The target is a type II toxin-antitoxin system RelE/ParE family toxin from Capnocytophaga.

Target sequence: MKVFWADTATYELEQTLSYWTIHNMSTTYSDKIHAEVVKAINEIKNNPDFSGRYITELRAYQKIILKGKFSLYYEIEEVDGEKIIHIIRFRSNKQKPLY

Starting nanobody, numbered sequentially along the chain: EVQLVESGGGVVQPGGSLRLSCAASGFTFGFLIMYWYRQAAGIERELIASIDSSGIAGYVDSVKGRFTISRDNSENTMYLQMNSLRAEDTGLYYCAKYPDLDYDYDGSDLSDLFVWGQGTLVTVSS

Predicted structure:
Amino acid sequence: MKVFWADTATYELEQTLSYWTIHNMSTTYSDKIHAEVVKAINEIKNNPDFSGRYITELRAYQKIILKGKFSLYYEIEEVDGEKIIHIIRFRSNKQKPLY
Amino acid sequence: EVQLVESGGGVVQPGGSLRLSCAASGFTFGFLIMYWYRQAAGIERELIASIDSSGIAGYVDSVKGRFTISRDNSENTMYLQMNSLRAEDTGLYYCAKYPDLDYDYDGSDLSDLFVWGQGTLVTVSS
């Protein structure tokens, strides 16, 4: 199953990793965030319809990670019977909701 | 193929200067936080500096005021200007980034969370 990241989502993840690396001058927390994102992607690939909660207003799924601190937002596209995952946003849950 | 190639290492006397480069290819450089690490013999790699996509930099205390990280996104290159070098700055210097999570990423191997260059050796000796 293929997974694509929108430029916006890539930028949001990288800004989050940067903030915590520079704030701490250590990659301990940014490594943990990155590892949890990798884990979440693998979970989505295994079971895309049930891994996240569907948000009707966004027409996208929300997968909450790291004990509720962050969310991945993704869409499922079907092409020739094969599912493709698009990661469209990565957000801290301390930010304003997208919907 | 993602590649990071460090250069500019050499032998210098204490108080001297070196400028390291990290040439990047195979990915979109301009969005990414980039890192400099160093490794002295027998010690784990240590973070020394980072720079975000807009050029905001962070430094560990041991190099603040002596080292400057910079980037040129049009050349896909990151730099480390090292001034007032000391014997304890001796080691292998690596650039690093988190792996891309796109299309063909295989997250099954979590033993190394970074993509590393080969390293460039800096020796500070009298």

All structures and binding outcomes here are computed, not measured.

## Mutant 1

Q: What does Y98H/G107D, in the binder's CDR3, do?

A: Predicted affinity is much lower. Tyr98 packs against target Leu17, Ser30, Asp31 and His34, hydrogen bonding to Ser30 and Asp31, while Gly107 only grazes the toxin. The mutant has no reliable placement, perhaps because the shorter histidine cannot span those contacts.

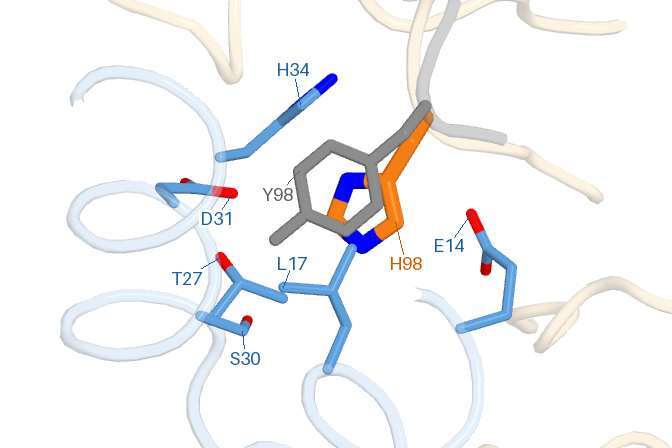
Y98H beside target Leu17, Ser30, Asp31 and His34, with the old side chain gray, the new orange and target residues blue. Here and below, any dashes link polar atoms that lie close in one sampled model; only those that persist from model to model count as bonds in the text.

## Mutant 2

Q: How does Y59K/Y98F fare?

A: It is a far poorer predicted binder, with an uncertain position. Phenylalanine keeps Tyr98's ring but lacks its hydrogen-bonding hydroxyl. That loss may matter, though Y59K also puts a charge in CDR2 near target Met25.

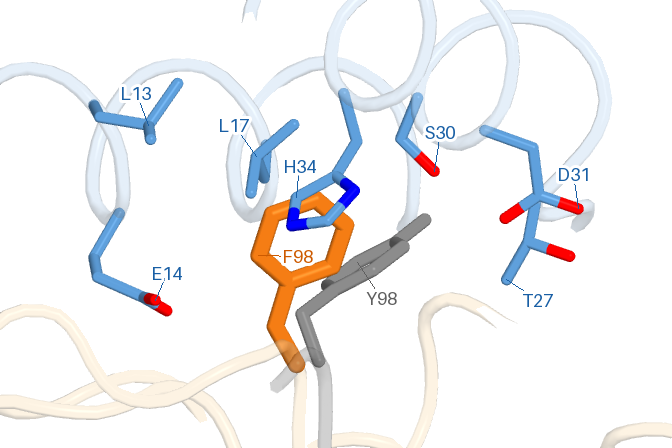
Y98F overlaid on the earlier pose, near target Leu17, Ser30, Asp31 and His34.

## Mutant 3

Q: What about D52T/Y98M?

A: The pair is predicted to be severely damaging, leaving no dependable complex. Asp52 in CDR2 only skims target Gln15 and Ser18, so suspicion falls on Met98, which has neither a ring nor a hydrogen-bond donor.

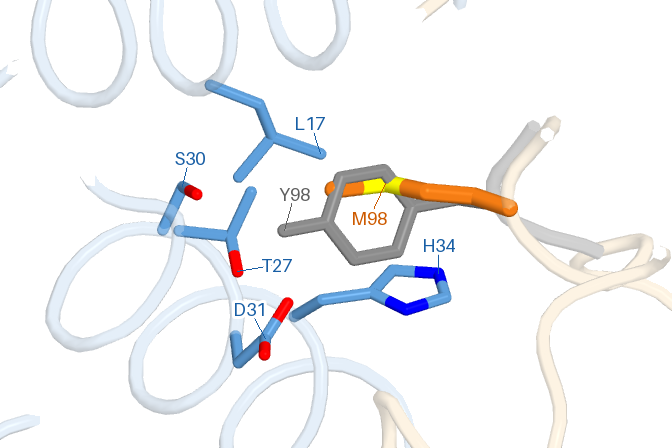
Y98M among target Leu17, Ser30, Asp31 and His34.

## Mutant 4

Q: What follows from S50Y/L101H?

A: This mutant is far less likely to bind, by the model, and finds no clear placement. Polar histidine may suit target Trp5 and His34 less well than Leu101 does, or bulky Tyr50 may crowd target Thr21, Ile22 and Met25.

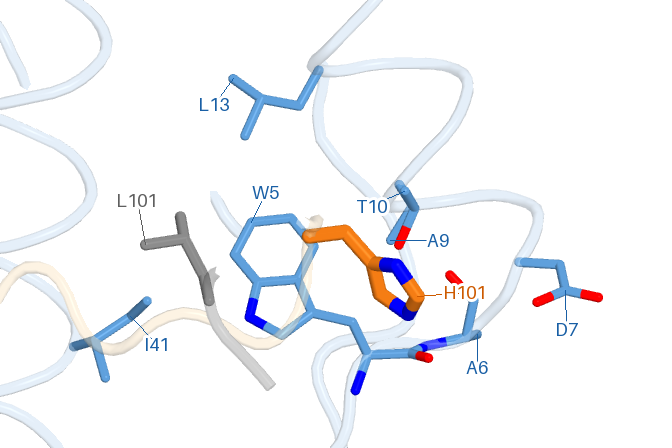
L101H overlaid on the earlier pose, near target Trp5 and Leu13.

## Mutant 5

Q: What does D52T/F114L do?

A: It is predicted to boost binding greatly and becomes the running best. Thr52 packs against target Glu14, where Asp52 merely brushed Gln15 and Ser18. Removing a negative charge beside a glutamate plausibly helps. Leu114 touches target Thr27 more lightly than the larger Phe114 did.

The binder also shifts. Its framework Tyr37 gains packing and a hydrogen bond to the backbone at target Thr27, and its Leu47 reaches target Thr21, while Tyr98 releases target Ser30 and Pro99 loosens from target His34. Neither edit can take sole credit.

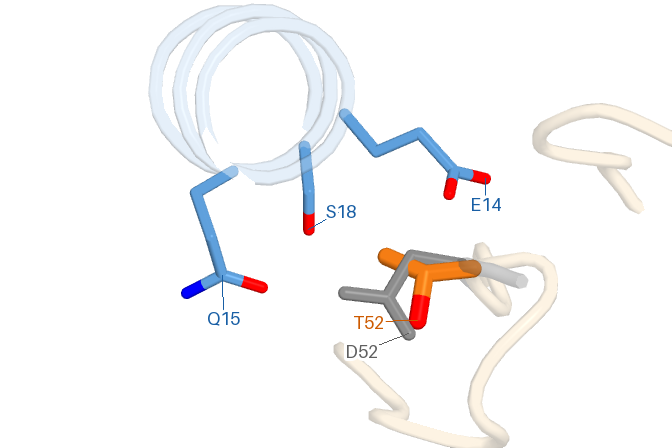
D52T near target Glu14, Gln15 and Ser18, with the old binder overlaid on the new pose.

## Mutant 6

Q: With D52T/F114L carried forward, how does Y98H/L113P fare?

A: Predicted affinity is lower. His98 keeps a hydrogen bond to target Asp31 but loses the one to its backbone, and trades target Leu17 for Ser30. Pro113 rests on target Asp31, whereas Leu113 met His34. Binder Pro99 gains a hold on target His34, but polar links to target Thr21, Asn42 and Lys45 disappear, which may outweigh it.

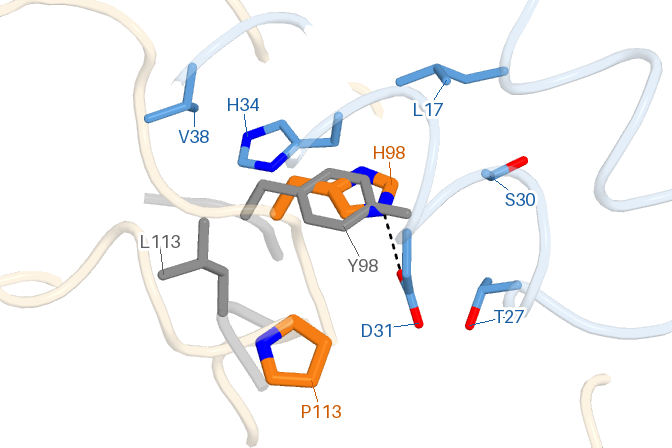
Y98H/L113P with target Leu17, Ser30, Asp31 and His34.

## Mutant 7

Q: What comes of S50L/D104Q?

A: It is predicted to be tolerated, with little change, so the running best stays. Leu50 exchanges serine's hydrogen bond to target Ser18 for packing against Ser18, Thr21 and Ile22. Neutral Gln104 exchanges a salt bridge with target Lys45 for a hydrogen bond to Asn42. These gains seem to offset the losses, including Tyr35's bond to target Thr21.

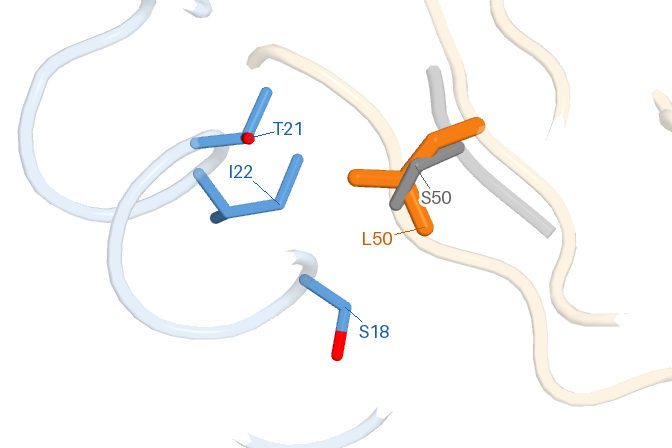
S50L beside target Ser18, Thr21 and Ile22.

## Mutant 8

Q: And P99N/D104R, both in CDR3?

A: This is predicted to diminish binding sharply, and no convincing complex forms. Arg104 could repel target Lys45, the partner of Asp104. Pro99 hardly meets target His34, but its rigidity may shape the loop.

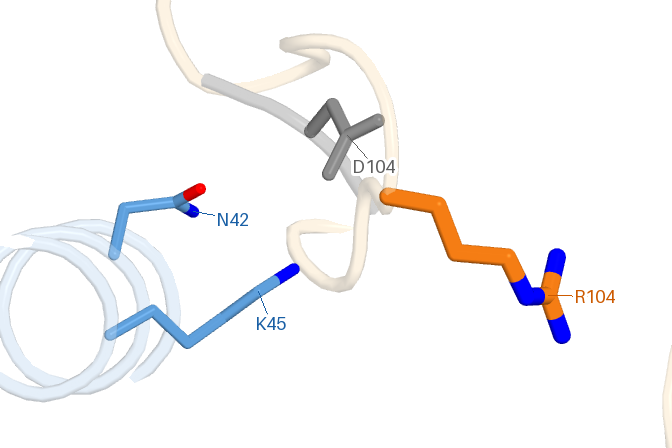
D104R overlaid on the earlier pose, near target Asn42 and Lys45.

## Mutant 9

Q: How does G107D/L113P compare?

A: It is a poorer predicted binder. Neither Gly107 nor Asp107 steadily contacts the toxin, and Pro113 again moves packing from target His34 to Asp31. Binder Tyr105 gains target Val38, but both it and Tyr103 lose backbone hydrogen bonds to target Asn42. Proline, shared with mutant 6, may distort CDR3.

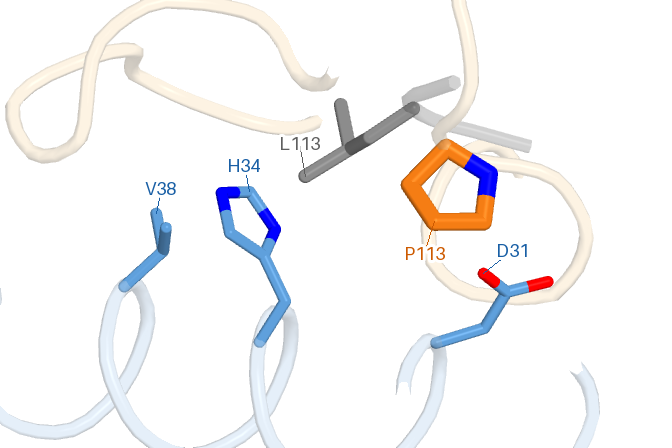
L113P beside target Asp31, His34 and Val38.

## Mutant 10

Q: What is the effect of Y35S/L110Y?

A: Predicted affinity is far lower, and the docking is unresolved. Tyr35 hydrogen bonds to target Thr21 and lies against Thr21 and Thr27, a reach serine lacks. Leu110 nestles against target Ala35, Val38 and Lys39, where tyrosine may be too large.

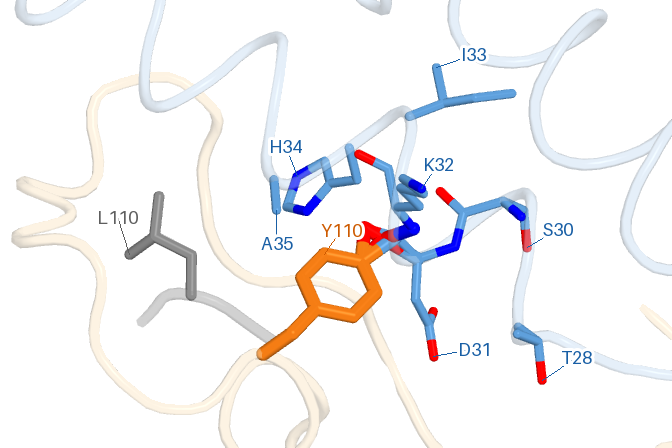
L110Y near target Asp31, Lys32, His34 and Ala35.

## Mutant 11

Q: What happens with S53D/D104N?

A: The mutant is much less likely to bind, by the model, and cannot be placed reliably. Ser53 hydrogen bonds to target Glu14 through backbone and side chain, so aspartate there probably meets repulsion. Asn104 also lacks the charge that pairs with target Lys45.

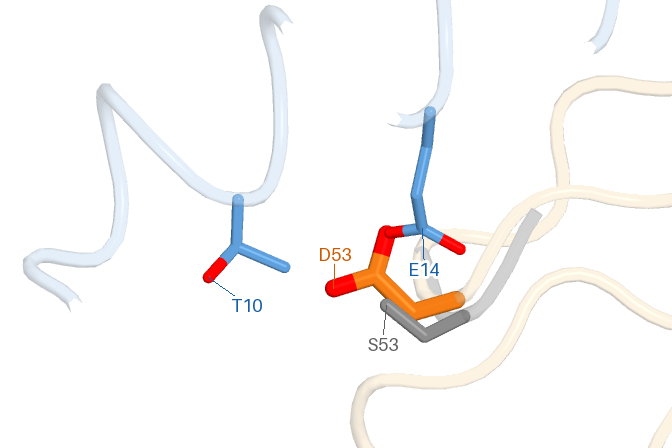
S53D overlaid on the earlier pose, near target Thr10 and Glu14.

## Mutant 12

Q: How does T52S/L110G fare?

A: It is predicted to be very damaging. Thr52's packing against target Glu14 and Leu110's against target Ala35, Val38 and Lys39 both vanish, presumably because the smaller residues cannot reach. Binder Tyr37 also loses part of its grip on target Thr27.

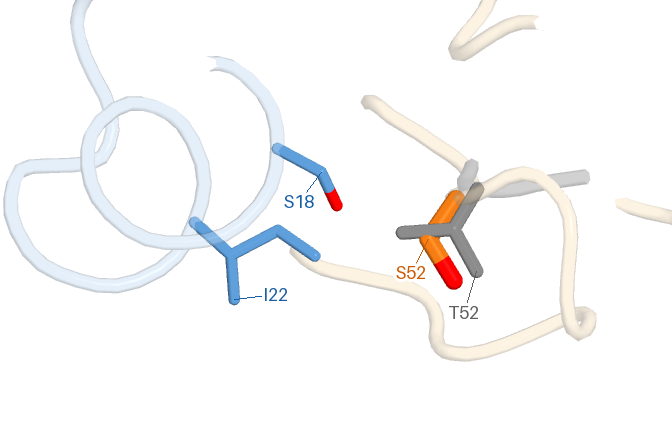
T52S near target Ser18 and Ile22, with the old binder overlaid on the new pose.

## Mutant 13

Q: What about I33P/L110R?

A: This is a much poorer predicted binder, without a trustworthy pose. Ile33 in CDR1 packs against target Leu17 and Ser18, and its backbone hydrogen bonds to Glu14. Proline has no amide hydrogen to donate, and Arg110 may be repelled by target Lys39.

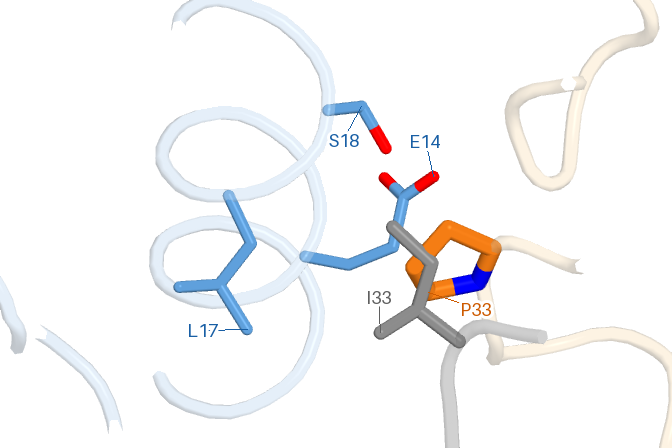
I33P beside target Glu14, Leu17 and Ser18.

## Mutant 14

Q: What does Y98H/G107D do on the running best?

A: Predicted affinity is higher, making this the new running best. His98 gives up target Leu17 and the bond to Asp31's backbone, but packs against Ser30, Asp31 and His34 and still bonds to Asp31's side chain. Unlike glycine, Asp107 grazes target Lys39, perhaps attracted by its charge. Binder Ile33, Pro99 and Tyr105 gain contacts with target Glu14, His34 and Ala35 respectively, while polar links to target Thr21, Asn42 and Lys45 are lost.

The same pair is predicted to be very damaging in mutant 1, so its value depends on D52T/F114L, possibly through the shifted pose.

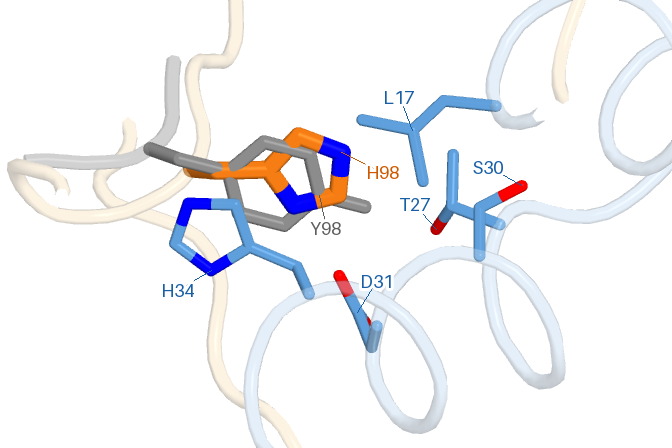
Y98H among target Leu17, Ser30, Asp31 and His34.

## Mutant 15

Q: With Y98H/G107D also carried forward, what does L101V/Y105I do?

A: It is predicted to diminish binding greatly, leaving the complex ill-defined. Leu101 lies against target Trp5 and His34, which valine may not reach. Tyr105 covers target Ala35 and Val38 and hydrogen bonds to His34, a bond isoleucine's side chain cannot make.

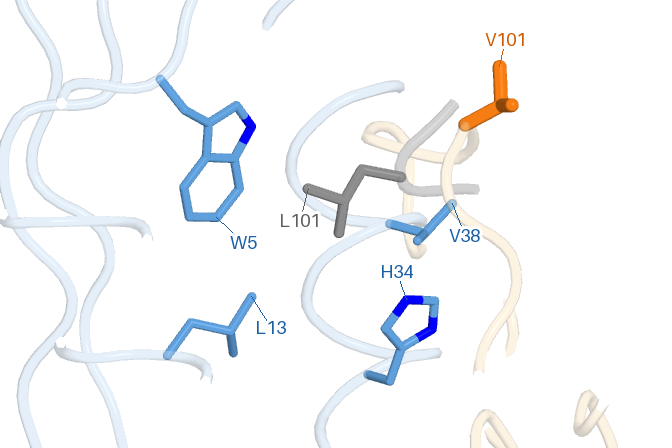
L101V overlaid on the earlier pose, near target Trp5, Leu13, His34 and Val38.

## Mutant 16

Q: And L101E/L113K?

A: Predicted affinity is much lower, with no settled placement. Burying Glu101's charge against target Trp5 is probably costly. Leu113 only brushes target Asp31 and Ala35, so contacts say little about lysine's share.

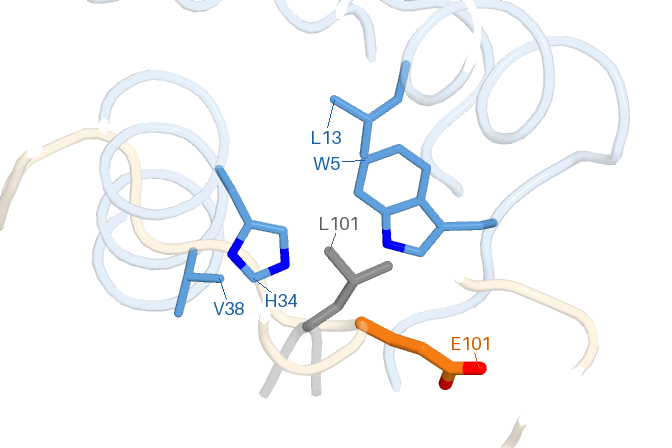
L101E overlaid on the earlier pose, near target Trp5, Leu13, His34 and Val38.

## Mutant 17

Q: How does S50G/L110I compare?

A: It is far less likely to bind, by the model, and its position is uncertain. Ser50 only skims target Ser18 and Ile22, and Leu110 now just grazes target Ala35 and Lys39. These light contacts do not explain so large a drop.

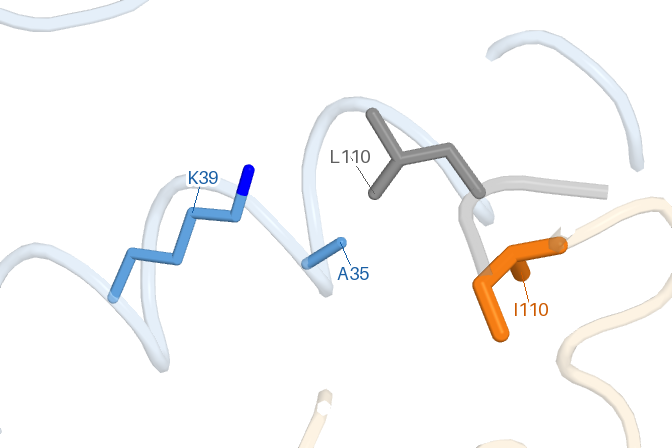
L110I overlaid on the earlier pose, near target Ala35 and Lys39.

## The overall best

Mutant 14, carrying D52T/Y98H/G107D/F114L, is the overall best, a far better predicted binder than the start, with a confidently modelled interface.

Final sequence: EVQLVESGGGVVQPGGSLRLSCAASGFTFGFLIMYWYRQAAGIERELIASITSSGIAGYVDSVKGRFTISRDNSENTMYLQMNSLRAEDTGLYYCAKHPDLDYDYDDSDLSDLLVWGQGTLVTVSS

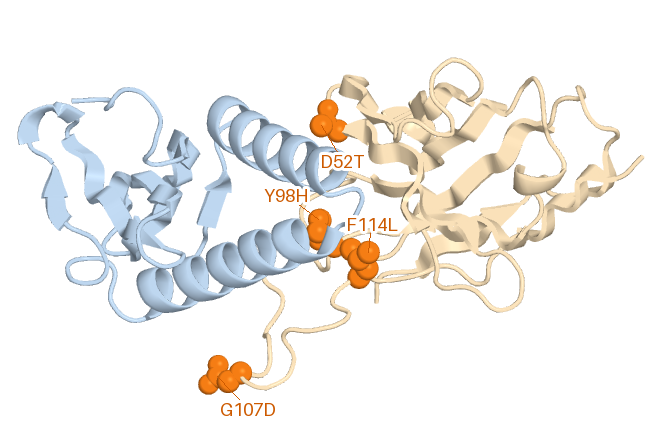
The final complex, with the target pale blue, the binder pale orange and side chains that differ from the start as orange spheres.

## What the target wants

Around target Glu14, the predictions favor uncharged binder residues: Thr52 for packing, Ser53 for hydrogen bonds and Ile33 with its backbone amide available. Binder Tyr35, Tyr37 and Leu47 supply aromatic and hydrophobic cover for the target's Thr21 to Thr27 stretch, with Leu114 against target Thr27 and Asp31.

In CDR3, they favor a hydrogen-bonding ring at position 98 facing target Asp31: tyrosine in the starting design, or histidine with Asp107 once Thr52 and Leu114 are present. They also favor hydrophobic Leu101 against target Trp5 and His34, aromatic Tyr105 against target His34, Ala35 and Val38, and keeping Leu110.

Because every edit comes paired, what to avoid is an inference. The predictions lean against negative charge beside target Glu14, proline at binder positions 33 or 113, arginine facing target Lys39 or Lys45, and shorter or polar replacements for binder Leu101.